Sequence edits in a nanobody designed against a TfoX N-terminal domain-containing protein

The target is a bacterial TfoX N-terminal domain-containing protein.

Target sequence: MGHQDFAAIVLDRLLPLGEVGARAMFGCRGLYCDGTFFGIVQGERLYLKTDPATRPAYERRGMGPFRPNARQTIASFYEVPADVLTRDDELLAWAHAAVAAQRRLKAAGHRRARQSRPGEVDAER

Starting nanobody, numbered sequentially along the chain: QVQLVESGGGLVQAEGSLRLSCLVSGDIPDSYVLGWYRQAPGKQREFVARILSSGSTKYADSVRGRFTISKDNSKKTLYLQMGSLQPEDTAVYYCRLVSYSTYWGQGTQVTVSS

Modelled complex:
């Protein structure tokens, strides 16, 4: 319960996005907005969905992709910088962009699950 | 790169109304928070209102019911309709856009006389 409180805290701050919730995943929590999977919480870290247009903003902050364990990388989700986590409007803007990125990928209809190479998992839905 | 230019400030009598505009130009992201802040002489800049790209709004308690934030996507313009103005609303009003970066306008002066 204590460590899972971080996901609840994040979701409470993201209520302005829409109907937000979390679902258990193996070793983490998946975050959804109106049915769109847009984020992952593991421990006290938040990772948000990216695409090639949004990912550079994370990289400029020195953030990397989500690694659920030493053997896997989920390359489309990137860690949110700590300063963004402490500022409501920034967190809202970044999370909204993540929801929008996922919706564009679904609307384009070209997103496909790929067989992972060792150390990489595509978590697109 | 985003640019914000405020307009519509001026001198108005107490209980009067004024509409501020903020023209947003440049590489406008798909997702953002747009808002109004204000700063009175000798005071800290304070939150007034914000609107998400989705249309969701929030207001400071001191202005709720008197001010209305809105946007016109076709004109790339943020508005603040200010009604029932009081001398305490006197300030420089700033437009703000937050995405992966934060952008501020130069501000527009609003002066409410009694």
């Amino acid at each position: 319960m204590g460590h899972q409180d971080f996901a609840a805290i994040v979701l409470d701050r993201l209520l302005p996005l829409g109907e937000v919730g979390a679902r258990a995943m193996f070793g983490c929590r998946g975050l959804y907005c109106d049915g769109t999977f847009f984020g992952i919480v593991q421990g006290e870290r938040l990772y948000l969905k990216t695409d090639p247009a949004t990912r550079p903003a994370y990289e400029r902050r020195g953030m990397g992709p989500f690694r659920p364990n030493a053997r896997q990388t989920i390359a489309s989700f990137y860690e949110v910088p700590a300063d963004v986590l402490t500022r409501d409007d920034e967190l809202l803007a970044w999370a909204h962009a993540a929801v929008a990125a996922q919706r564009r990928l679904k609307a384009a209809g070209h997103r496909r699950a790929r067989q992972s190479r060792p150390g990489e998992v595509d978590a697109e839905r | 790169q985003v640019q914000l230019v405020e307009s519509g400030g001026g001198l108005v009598q107490a209980e009067g109304s004024l509409r501020l505009s903020c023209l947003v130009s440049g590489d406008i992201p798909d997702s953002y928070v747009l808002g109004w802040y204000r700063q009175a002489p000798g005071k800290q800049r304070e939150f007034v209102a914000r609107i998400l790209s989705s249309g969701s709004t929030k207001y400071a308690d001191s202005v709720r019911g008197r001010f209305t934030i809105s946007k016109d996507n076709s004109k790339k313009t943020l508005y603040l309709q200010m009604g029932s103005l009081q001398p305490e609303d006197t300030a420089v009003y700033y437009c703000r856009l937050v995405s992966y970066s934060t952008y501020w306008g130069q501000g527009t002066q609003v002066t409410v006389s009694s």

All structures and binding changes come from computed predictions of each variant's interface, not from measurement.

(1) Y100T replaces the binder's CDR3 Tyr100, which lies against target Thr54, Ala57, Tyr58, Trp94 and Ala97. Under this edit, predicted affinity falls sharply from that of the starting design, which remains the incumbent. The variant cannot be placed reliably on the target. Threonine may be too short and polar to cover this largely nonpolar patch.

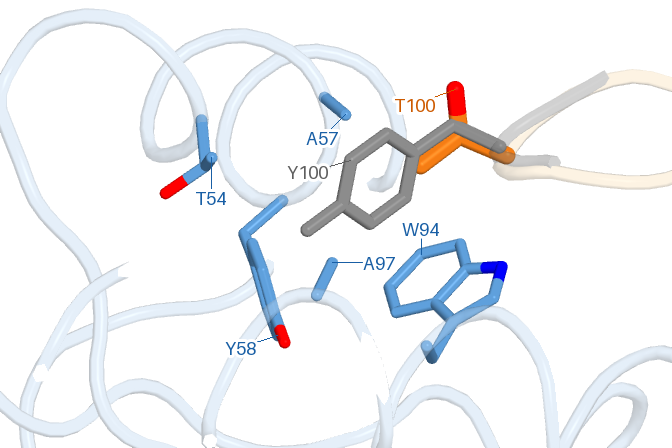
Y100T overlaid on the incumbent's pose, with the old side chain gray, the new one orange and target Thr54, Ala57, Tyr58, Trp94 and Ala97 blue. These views use one predicted model apiece and draw its polar contacts as dashes; the text counts only contacts that most of the models share.

(2) Y100P exchanges the same tyrosine for proline. This variant is likely to bind far less avidly than the incumbent. Its binding geometry is uncertain, but proline plausibly offers too little reach while constraining the CDR3 backbone.

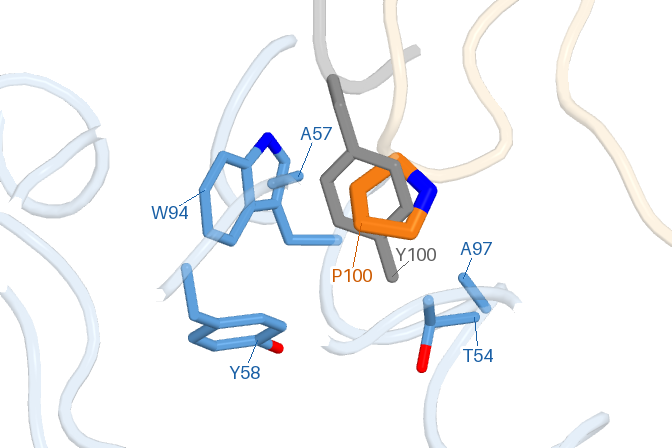
Y100P beside target Thr54, Ala57, Tyr58, Trp94 and Ala97.

(3) D30H+S99K alters CDR1 Asp30, which forms a salt bridge with target Arg104, and CDR3 Ser99, which makes a backbone hydrogen bond to target Trp94. The predicted consequence is greatly weakened binding. No dependable complex emerges. Loss of the charge pair, the bulk of lysine or both could be responsible.

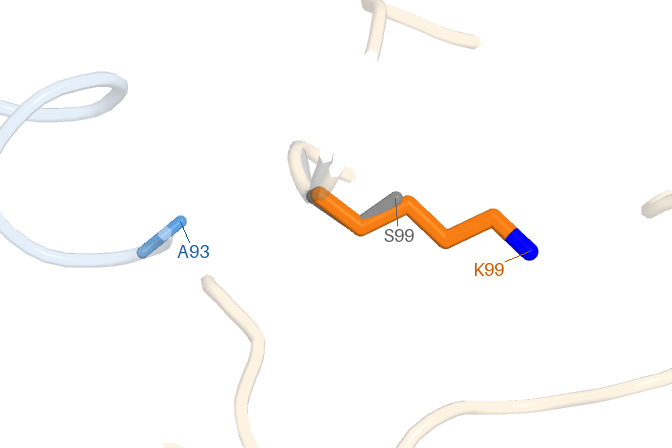
S99K overlaid on the incumbent's pose, near target Ala93.

(4) V33A+R96H changes CDR1 Val33, which rests on target Asp89 and Ala93, and CDR3 Arg96, which forms salt bridges with target Asp89 and Glu90. The pair is expected to leave the binder much less able to bind. Its placement is unresolved. Alanine offers less packing surface and histidine is mostly uncharged, but their effects cannot be separated.

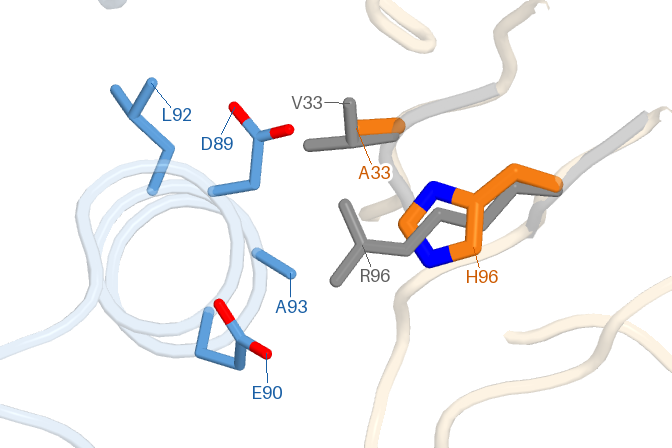
V33A+R96H overlaid on the incumbent's pose, with target Asp89, Glu90, Leu92 and Ala93.

(5) S53G removes the side chain of CDR2 Ser53, a hydrogen-bond partner of target His96. Under this edit, modelled affinity drops steeply. No clear binding mode is found. The serine hydroxyl probably matters, although glycine could also loosen the loop.

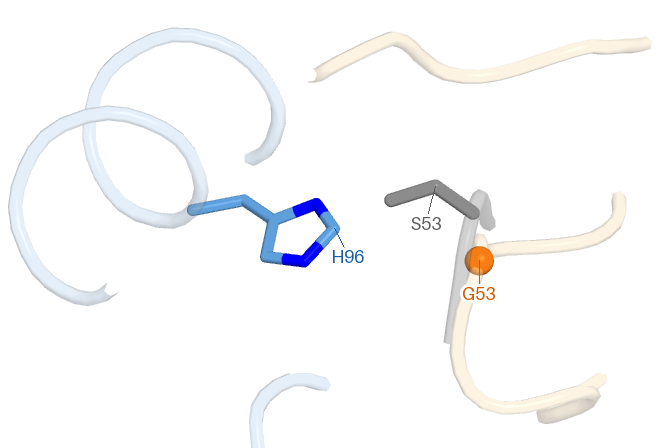
S53G beside target His96.

(6) V33L+Y100W enlarges both binder Val33, next to target Asp89 and Ala93, and binder Tyr100, on the patch around target Trp94. The variant is predicted to bind less avidly than the incumbent. Its contacts cannot be assigned with confidence. Tryptophan may be too bulky for the patch, though this comparison isolates neither edit.

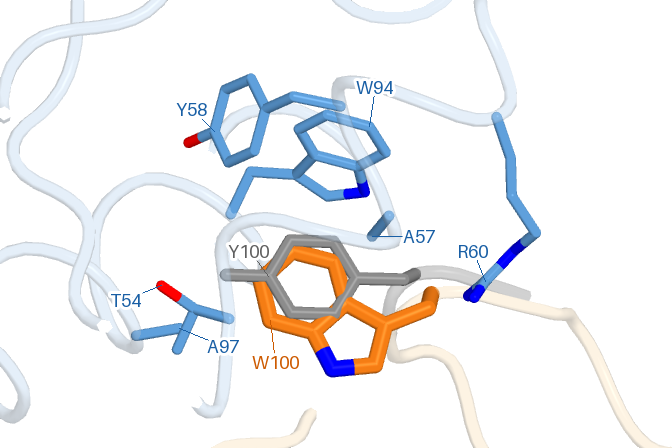
Y100W among target Thr54, Ala57, Tyr58, Arg60, Trp94 and Ala97.

(7) S99D puts a carboxylate at binder Ser99, the site of the backbone hydrogen bond to target Trp94. The computed consequence is much weaker binding. The variant adopts no trustworthy pose. A close backbone approach may leave little room for a larger side chain, particularly one that needs to stay hydrated.

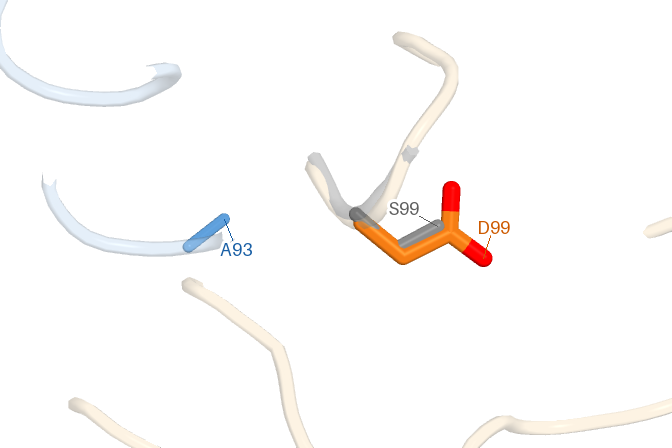
S99D near target Ala93.

(8) V33L+Y100L places leucine at both binder Val33, which touches target Asp89 and Ala93, and binder Tyr100, which covers the patch around target Trp94. The pair is expected to leave the binder better able to bind, and the variant becomes the incumbent. Binder Leu33 keeps target Asp89, while contact with target Ala93 passes to binder Val98. Binder Leu100 retains target Thr54, Ala57, Trp94 and Ala97 but gives up Tyr58. Since variant 6 also carries V33L, leucine appears to suit position 100 better than tryptophan, perhaps by supplying nonpolar surface without a rigid ring. The contribution of V33L itself is unknown.

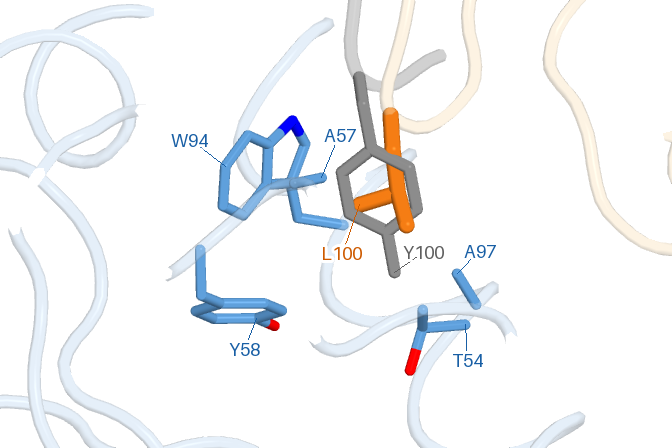
Y100L with target Thr54, Ala57, Tyr58, Trp94 and Ala97.

(9) P29L replaces CDR1 Pro29, which has no consistent contact with the target. Under this edit, predicted affinity rises, and P29L is carried forward. Binder Leu29 now reaches target Thr54, probably extending the nonpolar packing beside binder Leu100. Releasing the proline's backbone constraint may also help.

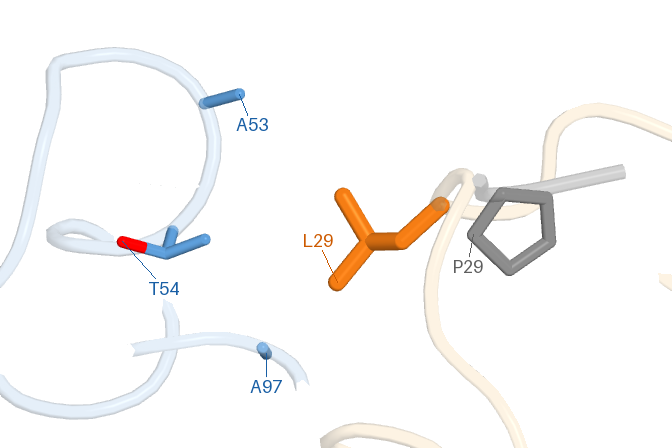
P29L with target Ala53, Thr54 and Ala97.

(10) L100P substitutes proline for binder Leu100, which in the incumbent touches target Thr54, Ala57 and Trp94. The variant is predicted to bind far less avidly than the incumbent. Proline keeps those partners, but binder Val98 loses target Glu90. Meanwhile, binder Leu33 gains target Ala93, binder Arg96 forms a salt bridge with target Glu90, and binder Ser101 hydrogen-bonds to target Arg60. Proline seems to reshape CDR3 at a cost that the added contacts do not repay.

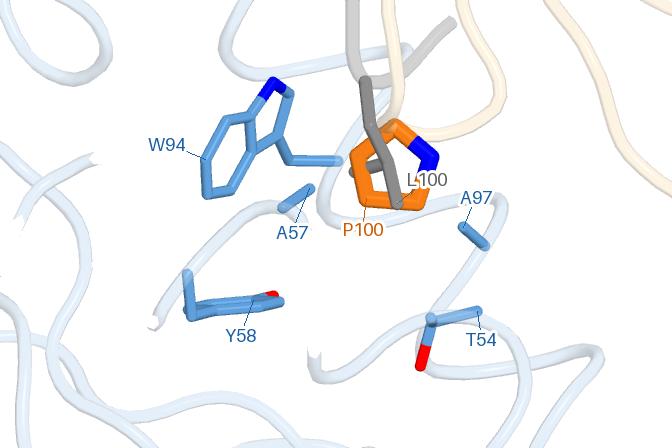
L100P with target Thr54, Ala57, Tyr58, Trp94 and Ala97.

(11) V98I lengthens CDR3 Val98, which sits against target Glu90 and Ala93. The modelled consequence is weakened binding. Isoleucine keeps both contacts and also reaches target Asp89. The extra carbon may crowd that carboxylate, the salt-bridge partner of binder Arg96.

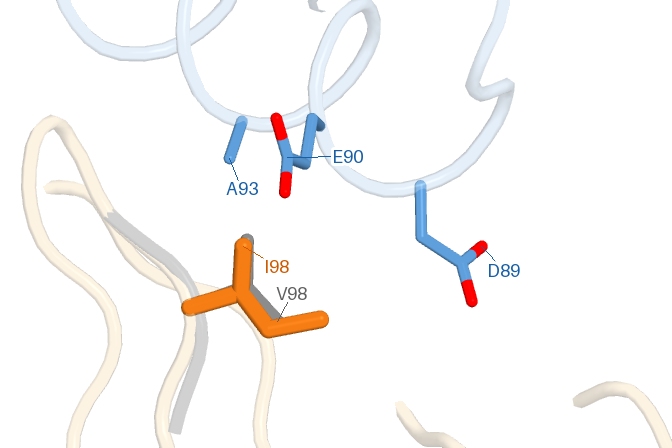
V98I beside target Asp89, Glu90 and Ala93.

(12) L52I+L100P changes CDR2 Leu52, which contacts target Pro16 and Leu92, together with binder Leu100, on target Thr54, Ala57 and Trp94. The pair is expected to leave the binder less able to bind. Binder Ile52 keeps target Leu92 but trades Pro16 for His96, and the other shifts of variant 10 recur. Proline is the probable liability, and the smaller loss here suggests that isoleucine partly offsets it.

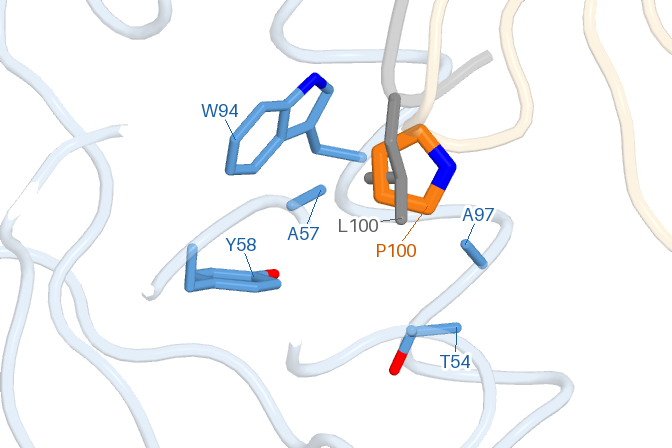
The L100P edit of this pair, with target Thr54, Ala57, Tyr58, Trp94 and Ala97.

(13) R96Y+S99V replaces binder Arg96, salt-bridged to target Asp89, and binder Ser99, now only grazing target Ala93 and Trp94. Under these edits, computed affinity moves downward. Binder Tyr96 hydrogen-bonds to target Asp89, while valine makes the same marginal contacts as serine. Either the lost charge pairing or the branched side chain at position 99 could explain the decline.

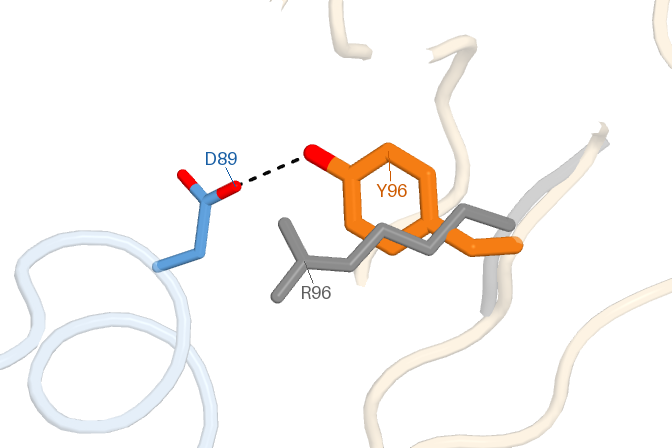
R96Y beside target Asp89.

(14) S99L enlarges binder Ser99, in light contact with target Ala93 and Trp94. This variant is likely to bind much less avidly than the incumbent. It has no well-defined position on the target. Lysine, aspartate, valine and leucine here all accompany losses, which suggests a limit on size, although only aspartate and leucine are tested alone.

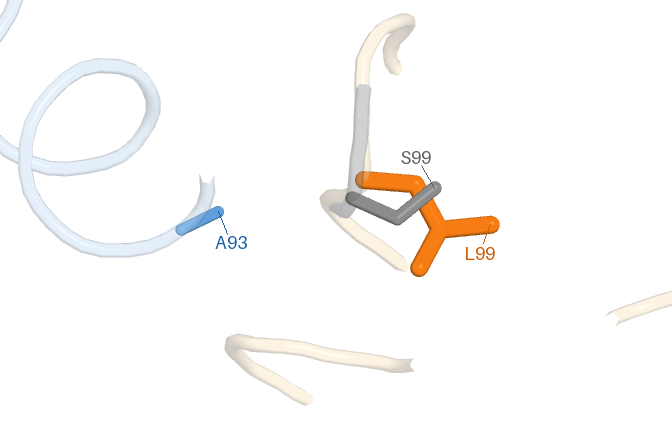
S99L overlaid on the incumbent's pose, near target Ala93.

(15) S56N changes CDR2 Ser56, which just brushes target Pro16. The predicted consequence is strengthened binding, and the edit joins the incumbent. Binder Asn56 settles against target Pro16, presumably because the longer side chain closes a small gap.

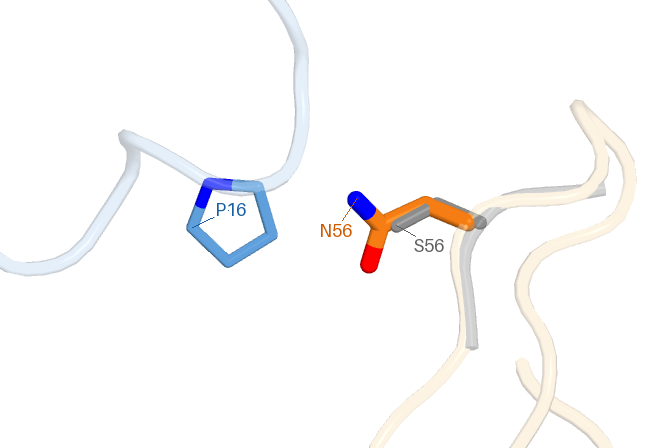
S56N beside target Pro16.

(16) L100P is applied to the new incumbent, whose Leu100 still contacts target Thr54, Ala57 and Trp94. The edit is expected to leave the binder far less able to bind. Proline retains those contacts, and binder Leu29, Leu33 and Ser101 gain target Ala53, Ala93 and Arg60, respectively. However, binder Leu52 and Asn56 both leave target Pro16, and binder Val98 leaves target Glu90. A distorted CDR3 may tilt the nanobody enough to disturb CDR2.

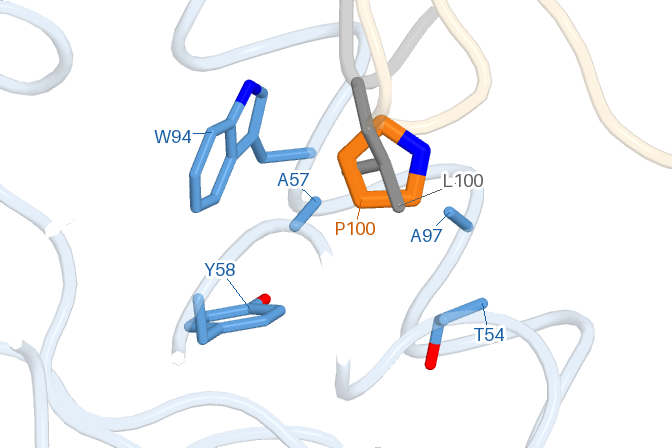
L100P in the Asn56 binder, with target Thr54, Ala57, Tyr58, Trp94 and Ala97.

(17) L34M alters CDR1 Leu34, which makes no persistent target contact. Under this edit, predicted affinity falls sharply. Methionine also stays off the target, yet binder Tyr32 gains target Leu92, Ala93 and His96. Binder Ser31 and Ser53 lose their contacts with target His96, and binder Leu52 loses target Pro16. The leucine probably supports the loops from within the fold.

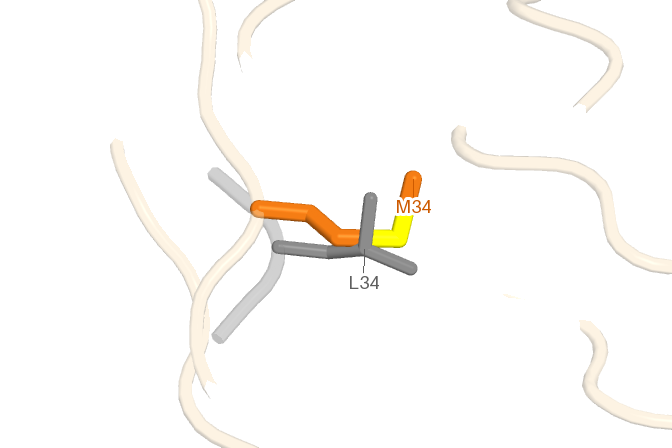
L34M, with no target residue near enough to be drawn.

The best design overall is variant 15, which carries P29L+V33L+S56N+Y100L. Its interface is confidently modelled, and it is predicted to bind far better than the starting nanobody.

Final sequence: QVQLVESGGGLVQAEGSLRLSCLVSGDILDSYLLGWYRQAPGKQREFVARILSSGNTKYADSVRGRFTISKDNSKKTLYLQMGSLQPEDTAVYYCRLVSLSTYWGQGTQVTVSS

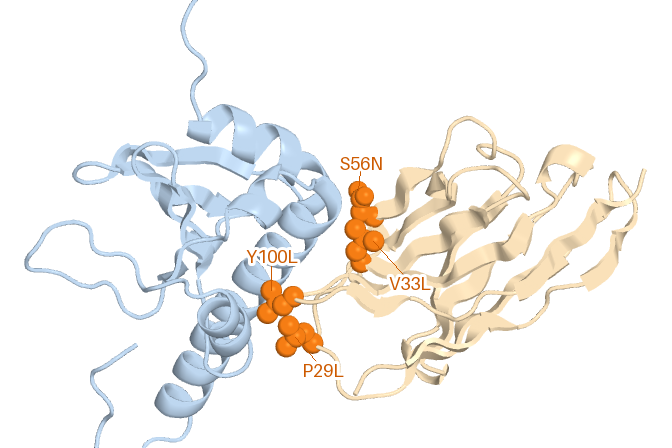
The final complex, with the target pale blue, the binder pale orange and side chains that differ from the start shown as orange spheres.

On this mostly helical site, the predictions favor medium-sized nonpolar side chains around target Thr54. Binder Leu29 and Leu100 both touch it, and the latter also covers target Ala57 and Trp94. At the acidic part of the site, they favor a positive charge at binder position 96, where arginine meets target Asp89 alongside binder Leu33 and a hydrogen bond from framework Tyr37. Nearby, the compact binder Val98 suits target Glu90 and Ala93.

Small polar residues are favored where the binder approaches the helix closely. Binder Ser53 hydrogen-bonds to target His96, binder Ser99 makes a backbone hydrogen bond to target Trp94, and the unedited binder Ser31 bonds to the backbone of target Ala97. Target Pro16 calls for somewhat more reach, which binder Leu52 and Asn56 supply.

In the binder, the predictions disfavor proline, threonine or tryptophan at position 100, larger side chains at 98 and 99, glycine at 53 and methionine at 34. Added contacts alone are a poor guide, especially when they come at the expense of those with target Pro16, Glu90 or His96.